# Changing a nanobody against an ASCH domain-containing protein

Our target was an ASCH domain-containing protein from the Terrabacteria group.

Target sequence: MVAINFKAQFADAVASGKKRQTIRKRSKKTPSPGQTLQLYTGQRTKSSRLLKEMTCLTVQDVVITDDSLIDELVLTLDGKRSLFTEARAIALADGFDSLASMRDFFKDLYGLPFEGVLIRW

Starting nanobody, numbered sequentially along the chain: QVQLQESGGGLVEAGGSLRLSCLGSGLISSIIIYGWFRQAPGKEREFVASIYGGNGTTNYADSVKGRFTISRDNAKNTVYLQMSSLKPEDTAVYYCAGFSLVVPDVWGQGTQVTVSS

In silico complex, binder last:
């Protein structure tokens, strides 16, 4: 079992099944495919709540970059550049309104380029 | 409407091989991940393997790594599970599943695999 915490803004989408993926930095706690994921909100607080338990389906290496030539976020999965339509679908599935809002979120929080994992359930 | 249909199950001796097929029909373009799951009698359904439709990345449960291979033939709308070095504990009903971002998950009806010792 692997616990994954979500910010309050994503909690409803996770609980409802609208959000079935997350992008994280790789760590010792990174899940493996087939493991049970315990999806929480409010972890490390008294209002900690289990949103859902799901099976990890995939874990893919992800690189997020900012390509000034095309003024768009470039998303690389497992070393292969994603098509624009795939990258947009990933951003929407992750809970962003657009590729631009995902870019700004990751740029502000971590800086670009960002290297991590895309976890889907 | 998407449908998935498994085939290729049967009885096989321990150490043997089988190839399962999962034929997709209908509006299958919405599926982004195909998976194989299995359920033995009295047990919960468990993950076996998955394949990502975008770049073909494969994932496996630890119990089947090195013995099973998931693959996809886009021209035939078919996902395969090649099973080798089969063990009695691989005995189960095997299910094909399709996962989408916009429609409910799709499951096949299952195919029985029985591995005799």
């Amino acid at each position: 079992m692997v616990a994954i915490n979500f910010k309050a803004q994503f909690a409803d989408a996770v609980a409802s099944g609208k959000k079935r993926q997350t992008i994280r930095k790789r760590s010792k706690k990174t899940p493996s495919p087939g493991q049970t994921l315990q999806l929480y909100t409010g972890q490390r607080t008294k209002s900690s709540r289990l949103l859902k338990e799901m099976t990890c389906l995939t874990v893919q290496d992800v690189v997020i970059t900012d390509d000034s030539l095309i003024d768009e976020l470039v998303l690389t999965l497992d070393g292969k550049r994603s098509l624009f339509t795939e990258a947009r679908a990933i951003a929407l599935a992750d809970g962003f309104d657009s590729l631009a809002s995902m870019r700004d979120f990751f740029k502000d929080l971590y800086g670009l380029p960002f290297e991590g994992v895309l976890i889907r359930w | 409407q998407v449908q998935l249909q498994e085939s290729g199950g049967g009885l096989v001796e321990a150490g043997g091989s089988l190839r399962l097929s999962c034929l997709g029909s209908g509006l299958i373009s919405s599926i982004i991940i195909y998976g194989w799951f299995r359920q033995a009698p009295g047990k919960e359904r468990e993950f076996v393997a998955s394949i990502y439709g975008g770049n073909g990345t494969t994932n496996y449960a630890d119990s089947v790594k090195g013995r099973f291979t998931i693959s996809r033939d886009n021209a035939k709308n078919t996902v395969y599970l090649q099973m080798s070095s089969l063990k009695p504990e691989d005995t189960a009903v095997y299910y094909c599943a399709g996962f989408s971002l916009v429609v409910p998950d799709v499951w096949g009806q299952g195919t029985q695999v029985t591995v005799s010792s």

Every structure and every shift in binding described here was predicted by computation, and none was observed in an experiment.

## F99A

Our first mutant, F99A, was predicted to lose much of its affinity for the target. In the starting design, F99 in the nanobody's CDR3 loop rested against L57, on a target strand. With alanine there, the complex could no longer be modelled reliably. Presumably a methyl group was too short to cover that leucine. The starting design remained the current lead.

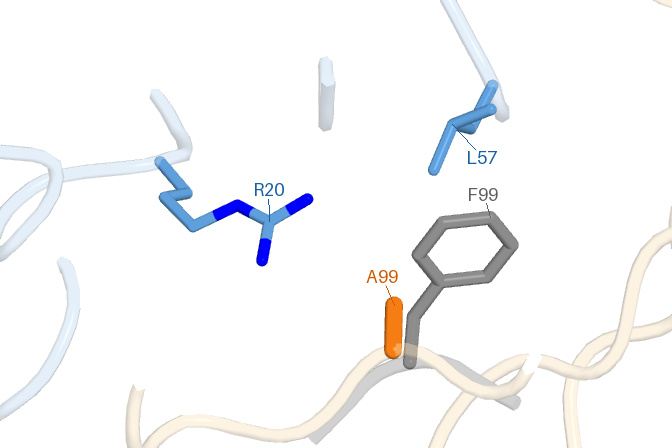
F99A near target R20 and L57, with the old side chain in gray, the new one in orange and target residues in blue. Here and below, any dashes link polar atoms that lie close in one sampled model; the text goes by what most predictions agree on, which may be fewer bonds.

## N59V+F99P

Once N59V+F99P was introduced, the predicted interaction weakened sharply. The nanobody's N59, in CDR2, had lain against target P33 and T58, while F99 had covered target L57. No dependable binding arrangement emerged. Losing the ring again was a plausible cause, and proline also restricts the backbone, but we could not separate those effects from the valine's.

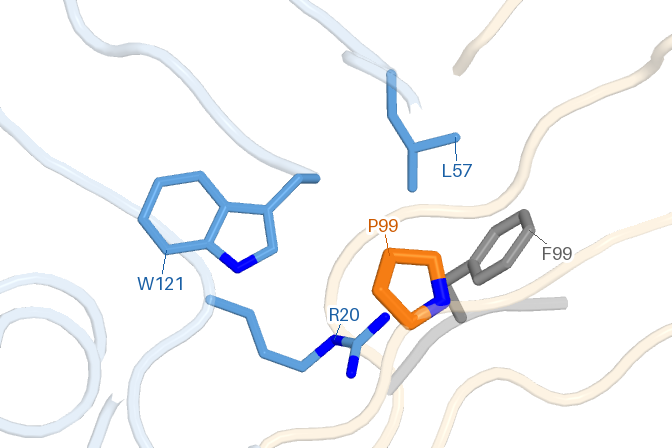
The F99P change, shown with target R20, L57 and W121.

## I33Y+Y52A

The I33Y+Y52A mutant was built from the current lead, and was predicted to be by far the weaker binder. The nanobody's I33, in CDR1, had touched target T58 and R120. Its Y52, in CDR2, had nestled against target Q60, L77, E86 and R120, hydrogen bonding to the last two. The mutant's placement was uncertain. Added bulk at 33, a missing ring at 52, or both could have been responsible.

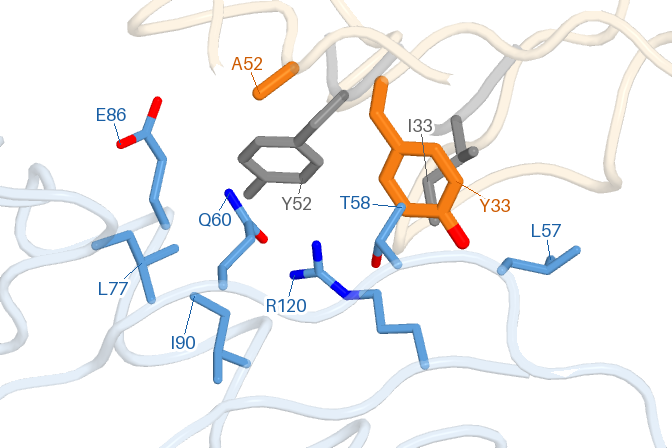
I33Y+Y52A among target T58, Q60, L77, E86 and R120.

## S50Y

When introduced into this nanobody, S50Y severely impaired predicted binding. The small CDR2 serine had made a hydrogen bond to the backbone of target L57, and with tyrosine no convincing complex formed. Tyrosine has a hydroxyl too, but at the far end of a large ring, which probably could not fit so close to the target strand.

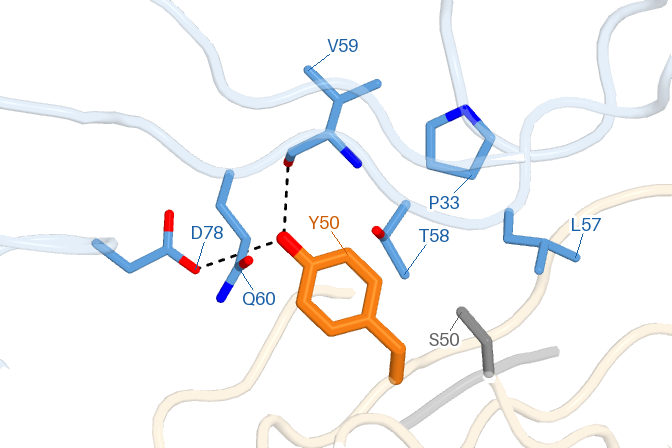
S50Y beside target P33, L57, T58 and V59.

## I32D+Y52M

The I32D+Y52M mutant was expected to lose a great deal of affinity. The nanobody's I32, in CDR1, had only grazed target R120. Aspartate might in principle have paired with that arginine, while methionine removed the hydroxyl that Y52 had offered to target E86 and R120. With no trustworthy structure, we could not tell which change mattered.

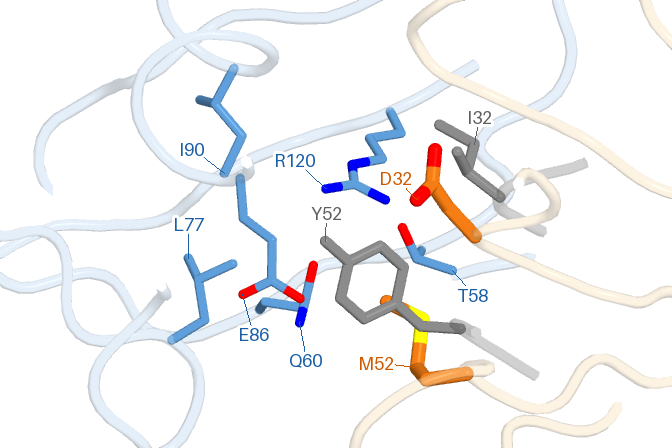
I32D+Y52M with target Q60, L77, E86 and R120.

## I33F+Y52K

With I33F+Y52K in place, the modelled interaction became far weaker, and the nanobody found no well-defined position on the target. Phenylalanine added bulk where I33 had met target T58 and R120. Lysine put a positive charge where Y52 had reached both the acidic E86 and the basic R120 of the target. Crowding and repulsion were both possible, but neither was tested alone.

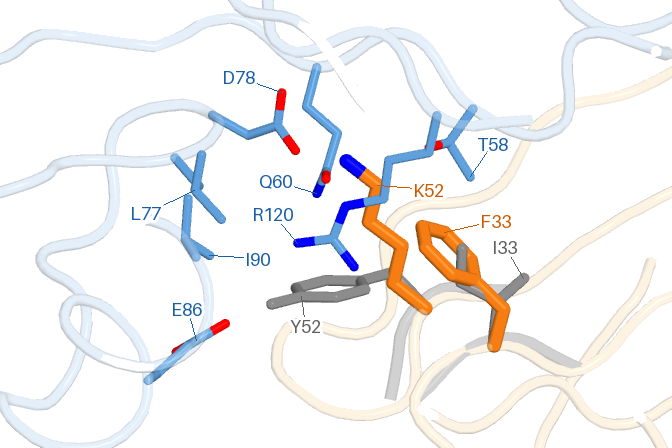
I33F+Y52K laid onto the earlier design's pose, near target T58, E86 and R120.

## T57D

We came next to T57D, which the prediction made a much weaker binder than the current lead. The nanobody's T57, in CDR2, had hydrogen bonded to D78 in a target loop. The mutant gave no reliable complex, but the chemistry suggested a reason: a hydroxyl that could donate a hydrogen bond had become a negative charge facing another negative charge.

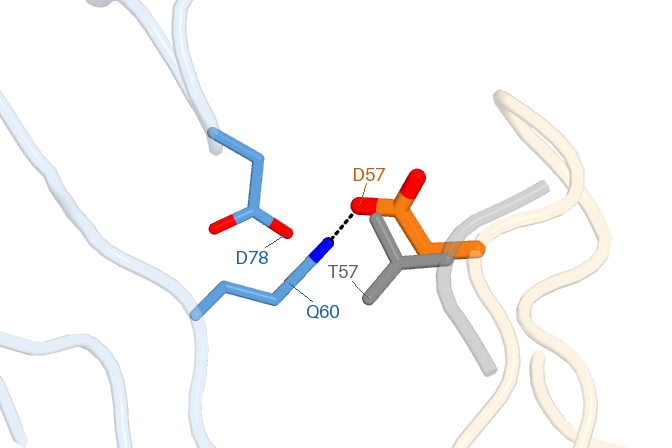
T57D next to target Q60 and D78.

## F99V

The F99V change impaired predicted binding, though less drastically than alanine had. Where the nanobody's phenylalanine had sat against target L57, valine only brushed L57 and R20. So being hydrophobic did not seem to be enough here. The order of phenylalanine, then valine, then alanine suggested that reach and surface area counted. We still had the starting design as the current lead.

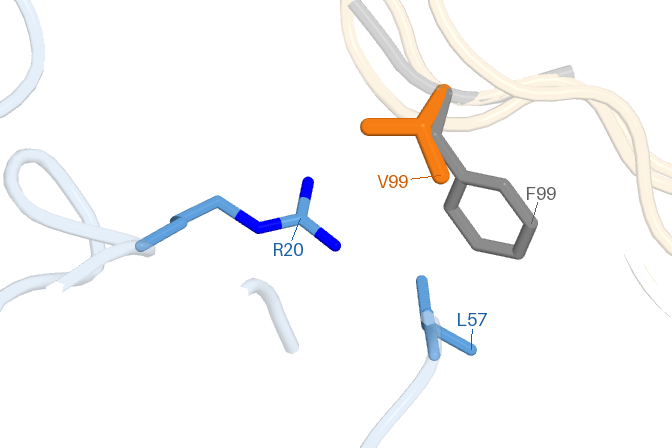
F99V facing target R20 and L57.

## S50T

The S50T mutant was predicted to gain affinity. Threonine kept the serine's hydrogen bond to the backbone of target L57 and added a packing contact with that same residue. Its extra methyl group apparently filled a little space without displacing the hydroxyl, something tyrosine had been unlikely to manage. This mutant became the current lead.

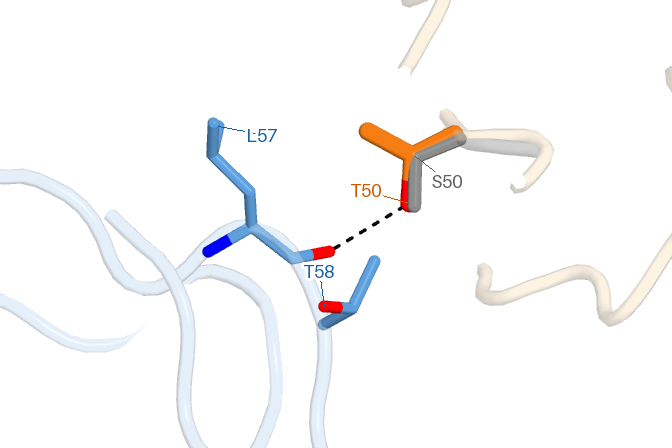
S50T against target L57 and T58.

## Y52V

Once Y52V was introduced, the predicted interaction persisted at about the same strength. In the current lead, Y52 had contacted target Q60, L77 and R120 and hydrogen bonded to E86. Valine gave these up and leaned on target T58 instead. The nanobody's N59 gained a hydrogen bond to that threonine, while its I33 lost contact with it and its T57 stopped packing against target D78.

The rearrangement may have offset the losses. It also warned us against blaming the earlier double mutants simply on the missing tyrosine. With no clear gain, we kept Y52.

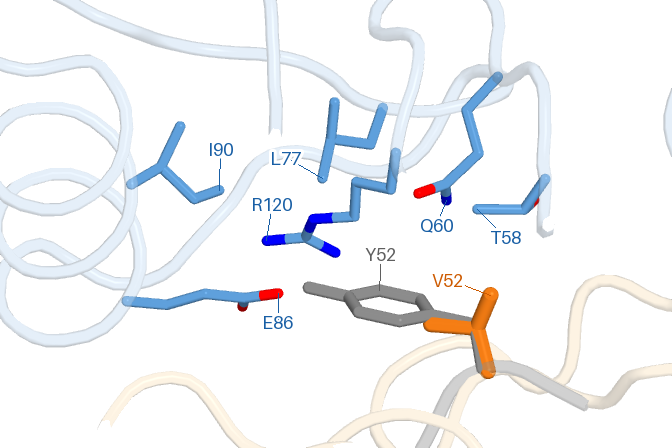
Y52V with target T58, Q60, L77, E86 and R120.

## G53T

The G53T mutant, built from the current lead, was computed to be the stronger binder. Neither glycine nor threonine at this CDR2 position made a lasting contact with the target, although the nanobody's framework residue F47 newly reached target T55. Replacing a flexible glycine may have steadied the loop, but the contacts did not establish that. The current lead now carried S50T+G53T.

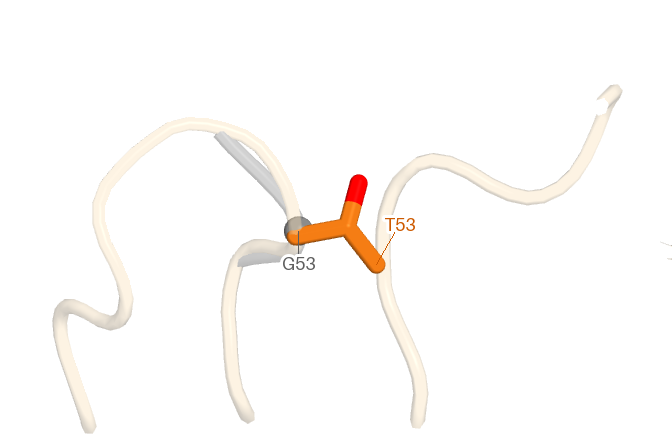
G53T, with no target residue close enough to be drawn.

## N55Y

When introduced into this nanobody, N55Y reduced predicted binding. The CDR2 asparagine had hydrogen bonded to target D78, whereas tyrosine lay against target L77 and K80. The nanobody's Y52 also lost its hydrogen bond to target R120. The new packing apparently did not make up for the polar contacts it replaced, and we kept N55.

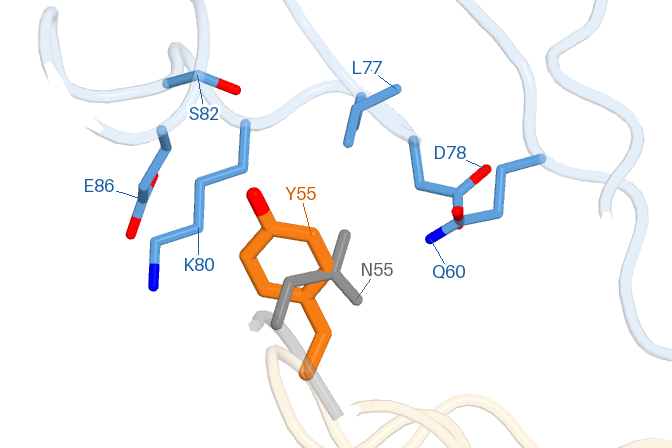
N55Y near target L77, D78 and K80.

## T50P

The T50P mutant was predicted to suffer a large loss of affinity. The nanobody's threonine had both touched target L57 and hydrogen bonded to its backbone. Proline did neither, contacting target T58 instead, and the bond from the nanobody's Y52 to target R120 disappeared as well. Proline has no hydroxyl and may also have distorted the local backbone, so small size alone seemed insufficient.

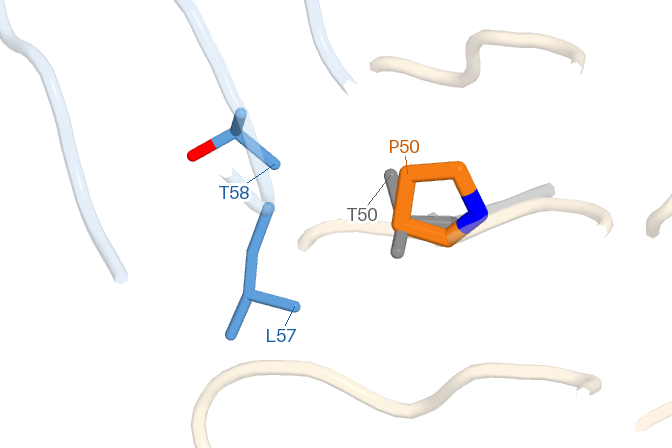
T50P beside target L57 and T58.

## I33E+N55K

After I33E+N55K, the computed interaction weakened greatly, leaving no credible bound structure. The nanobody's I33 had been tucked against target L57, T58 and R120, and its N55 had bonded to target D78. On paper, each new charge had an opposite charge nearby. Burying a glutamate or accommodating a long lysine may have cost more than pairing could return, but the two changes were not separated.

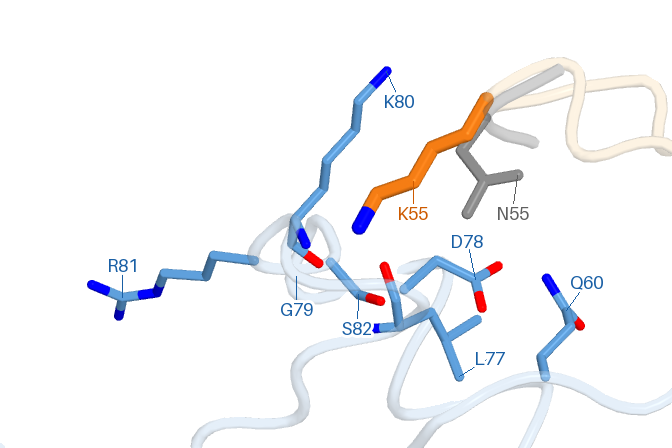
N55K laid onto the earlier design's pose, near target L77, D78 and K80.

## T50K+D105P

Compared with the current lead, T50K+D105P was predicted to bind far more weakly. Lysine replaced the nanobody's compact hydroxyl-bearing residue at target L57, and proline removed the CDR3 aspartate that had formed a salt bridge with target R20. The resulting complex was too uncertain to read. The outcome fitted the other results at position 50, but either change could have contributed.

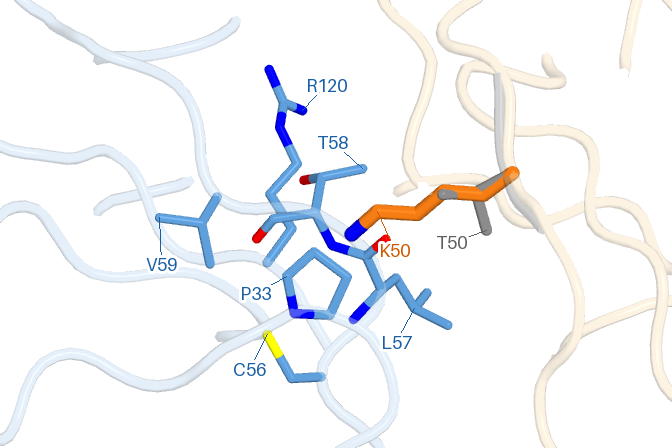
T50K laid onto the earlier design's pose, near target C56, L57 and T58.

## T57S+N59H

Together, T57S+N59H improved predicted binding. At nanobody position 57, serine kept the hydrogen bond to target D78 but gave up threonine's packing there. At 59, asparagine had been touching only target P33; histidine kept that contact, also met target T58, and hydrogen bonded to the backbone of target V59. A ring that can both pack and hydrogen bond plausibly suited this strand, though neither change was tested alone. Both went into the current lead.

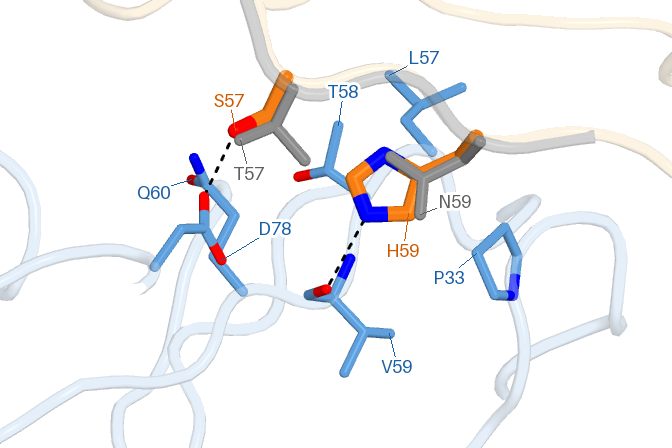
T57S+N59H with target P33, T58, V59 and D78.

## L101R

The L101R mutant was expected to keep roughly the affinity of the current lead. The CDR3 leucine had rested on A93, in a target helix. Arginine kept that contact and added target A89, but brought its positive charge close to target R120. Extra packing and repulsion may have cancelled out, and we retained leucine.

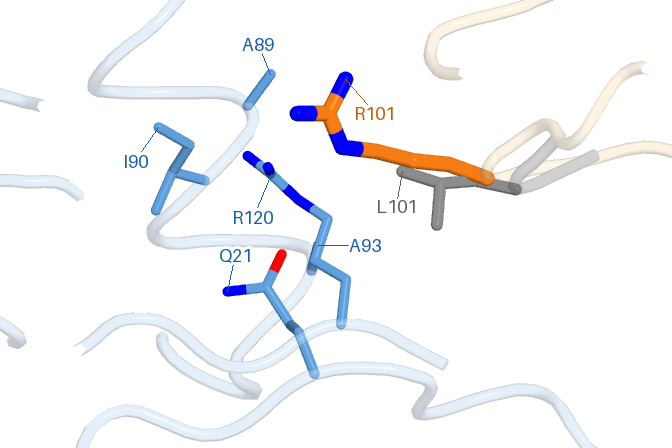
L101R near target A89, A93 and R120.

## The design we ended with

The best design overall carried S50T+G53T+T57S+N59H, all in CDR2. It was predicted to bind far better than the starting nanobody, and its interface was modelled with confidence.

Final sequence: QVQLQESGGGLVEAGGSLRLSCLGSGLISSIIIYGWFRQAPGKEREFVATIYTGNGSTHYADSVKGRFTISRDNAKNTVYLQMSSLKPEDTAVYYCAGFSLVVPDVWGQGTQVTVSS

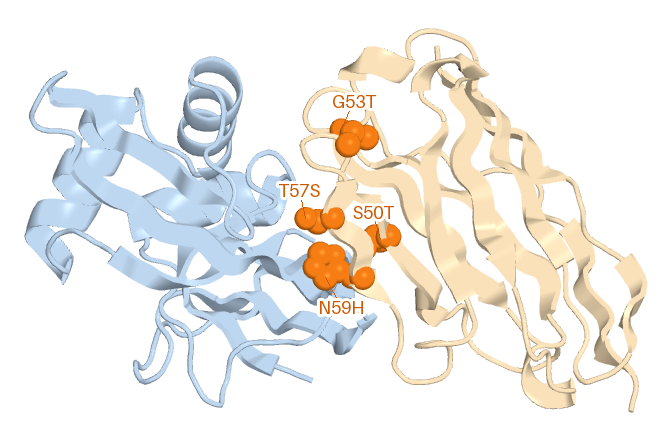
The whole final complex, with the target in pale blue, the nanobody in pale orange and side chains that differ from the start as orange spheres.

## What this target wanted from a binder

The predictions favored close coverage of the target strand from L57 to V59. That meant a small hydroxyl-bearing residue at nanobody position 50, preferably threonine, and a large hydrophobic one at 99, where phenylalanine was the best tried. Histidine at 59, introduced with serine at 57, added packing and a backbone hydrogen bond. At target D78, they favored compact, neutral hydrogen bond donors from nanobody positions 55 and 57. Threonine was preferred over glycine at 53, apparently for indirect reasons.

Around this core, the nanobody's I33 lay against target L57, T58 and R120, its F47 against P33, G34 and T55, and its D105 paired with R20, though none was tested in isolation. The nanobody's Y52 made broad contact, yet valine did about as well, as did arginine in place of L101.

The predictions argued against tyrosine or proline at nanobody position 50, smaller side chains at 99, tyrosine at 55, and a negative charge at 57 facing target D78. Aromatic or charged replacements for I33 also fared badly, but only ever alongside another change, so that warning was less certain.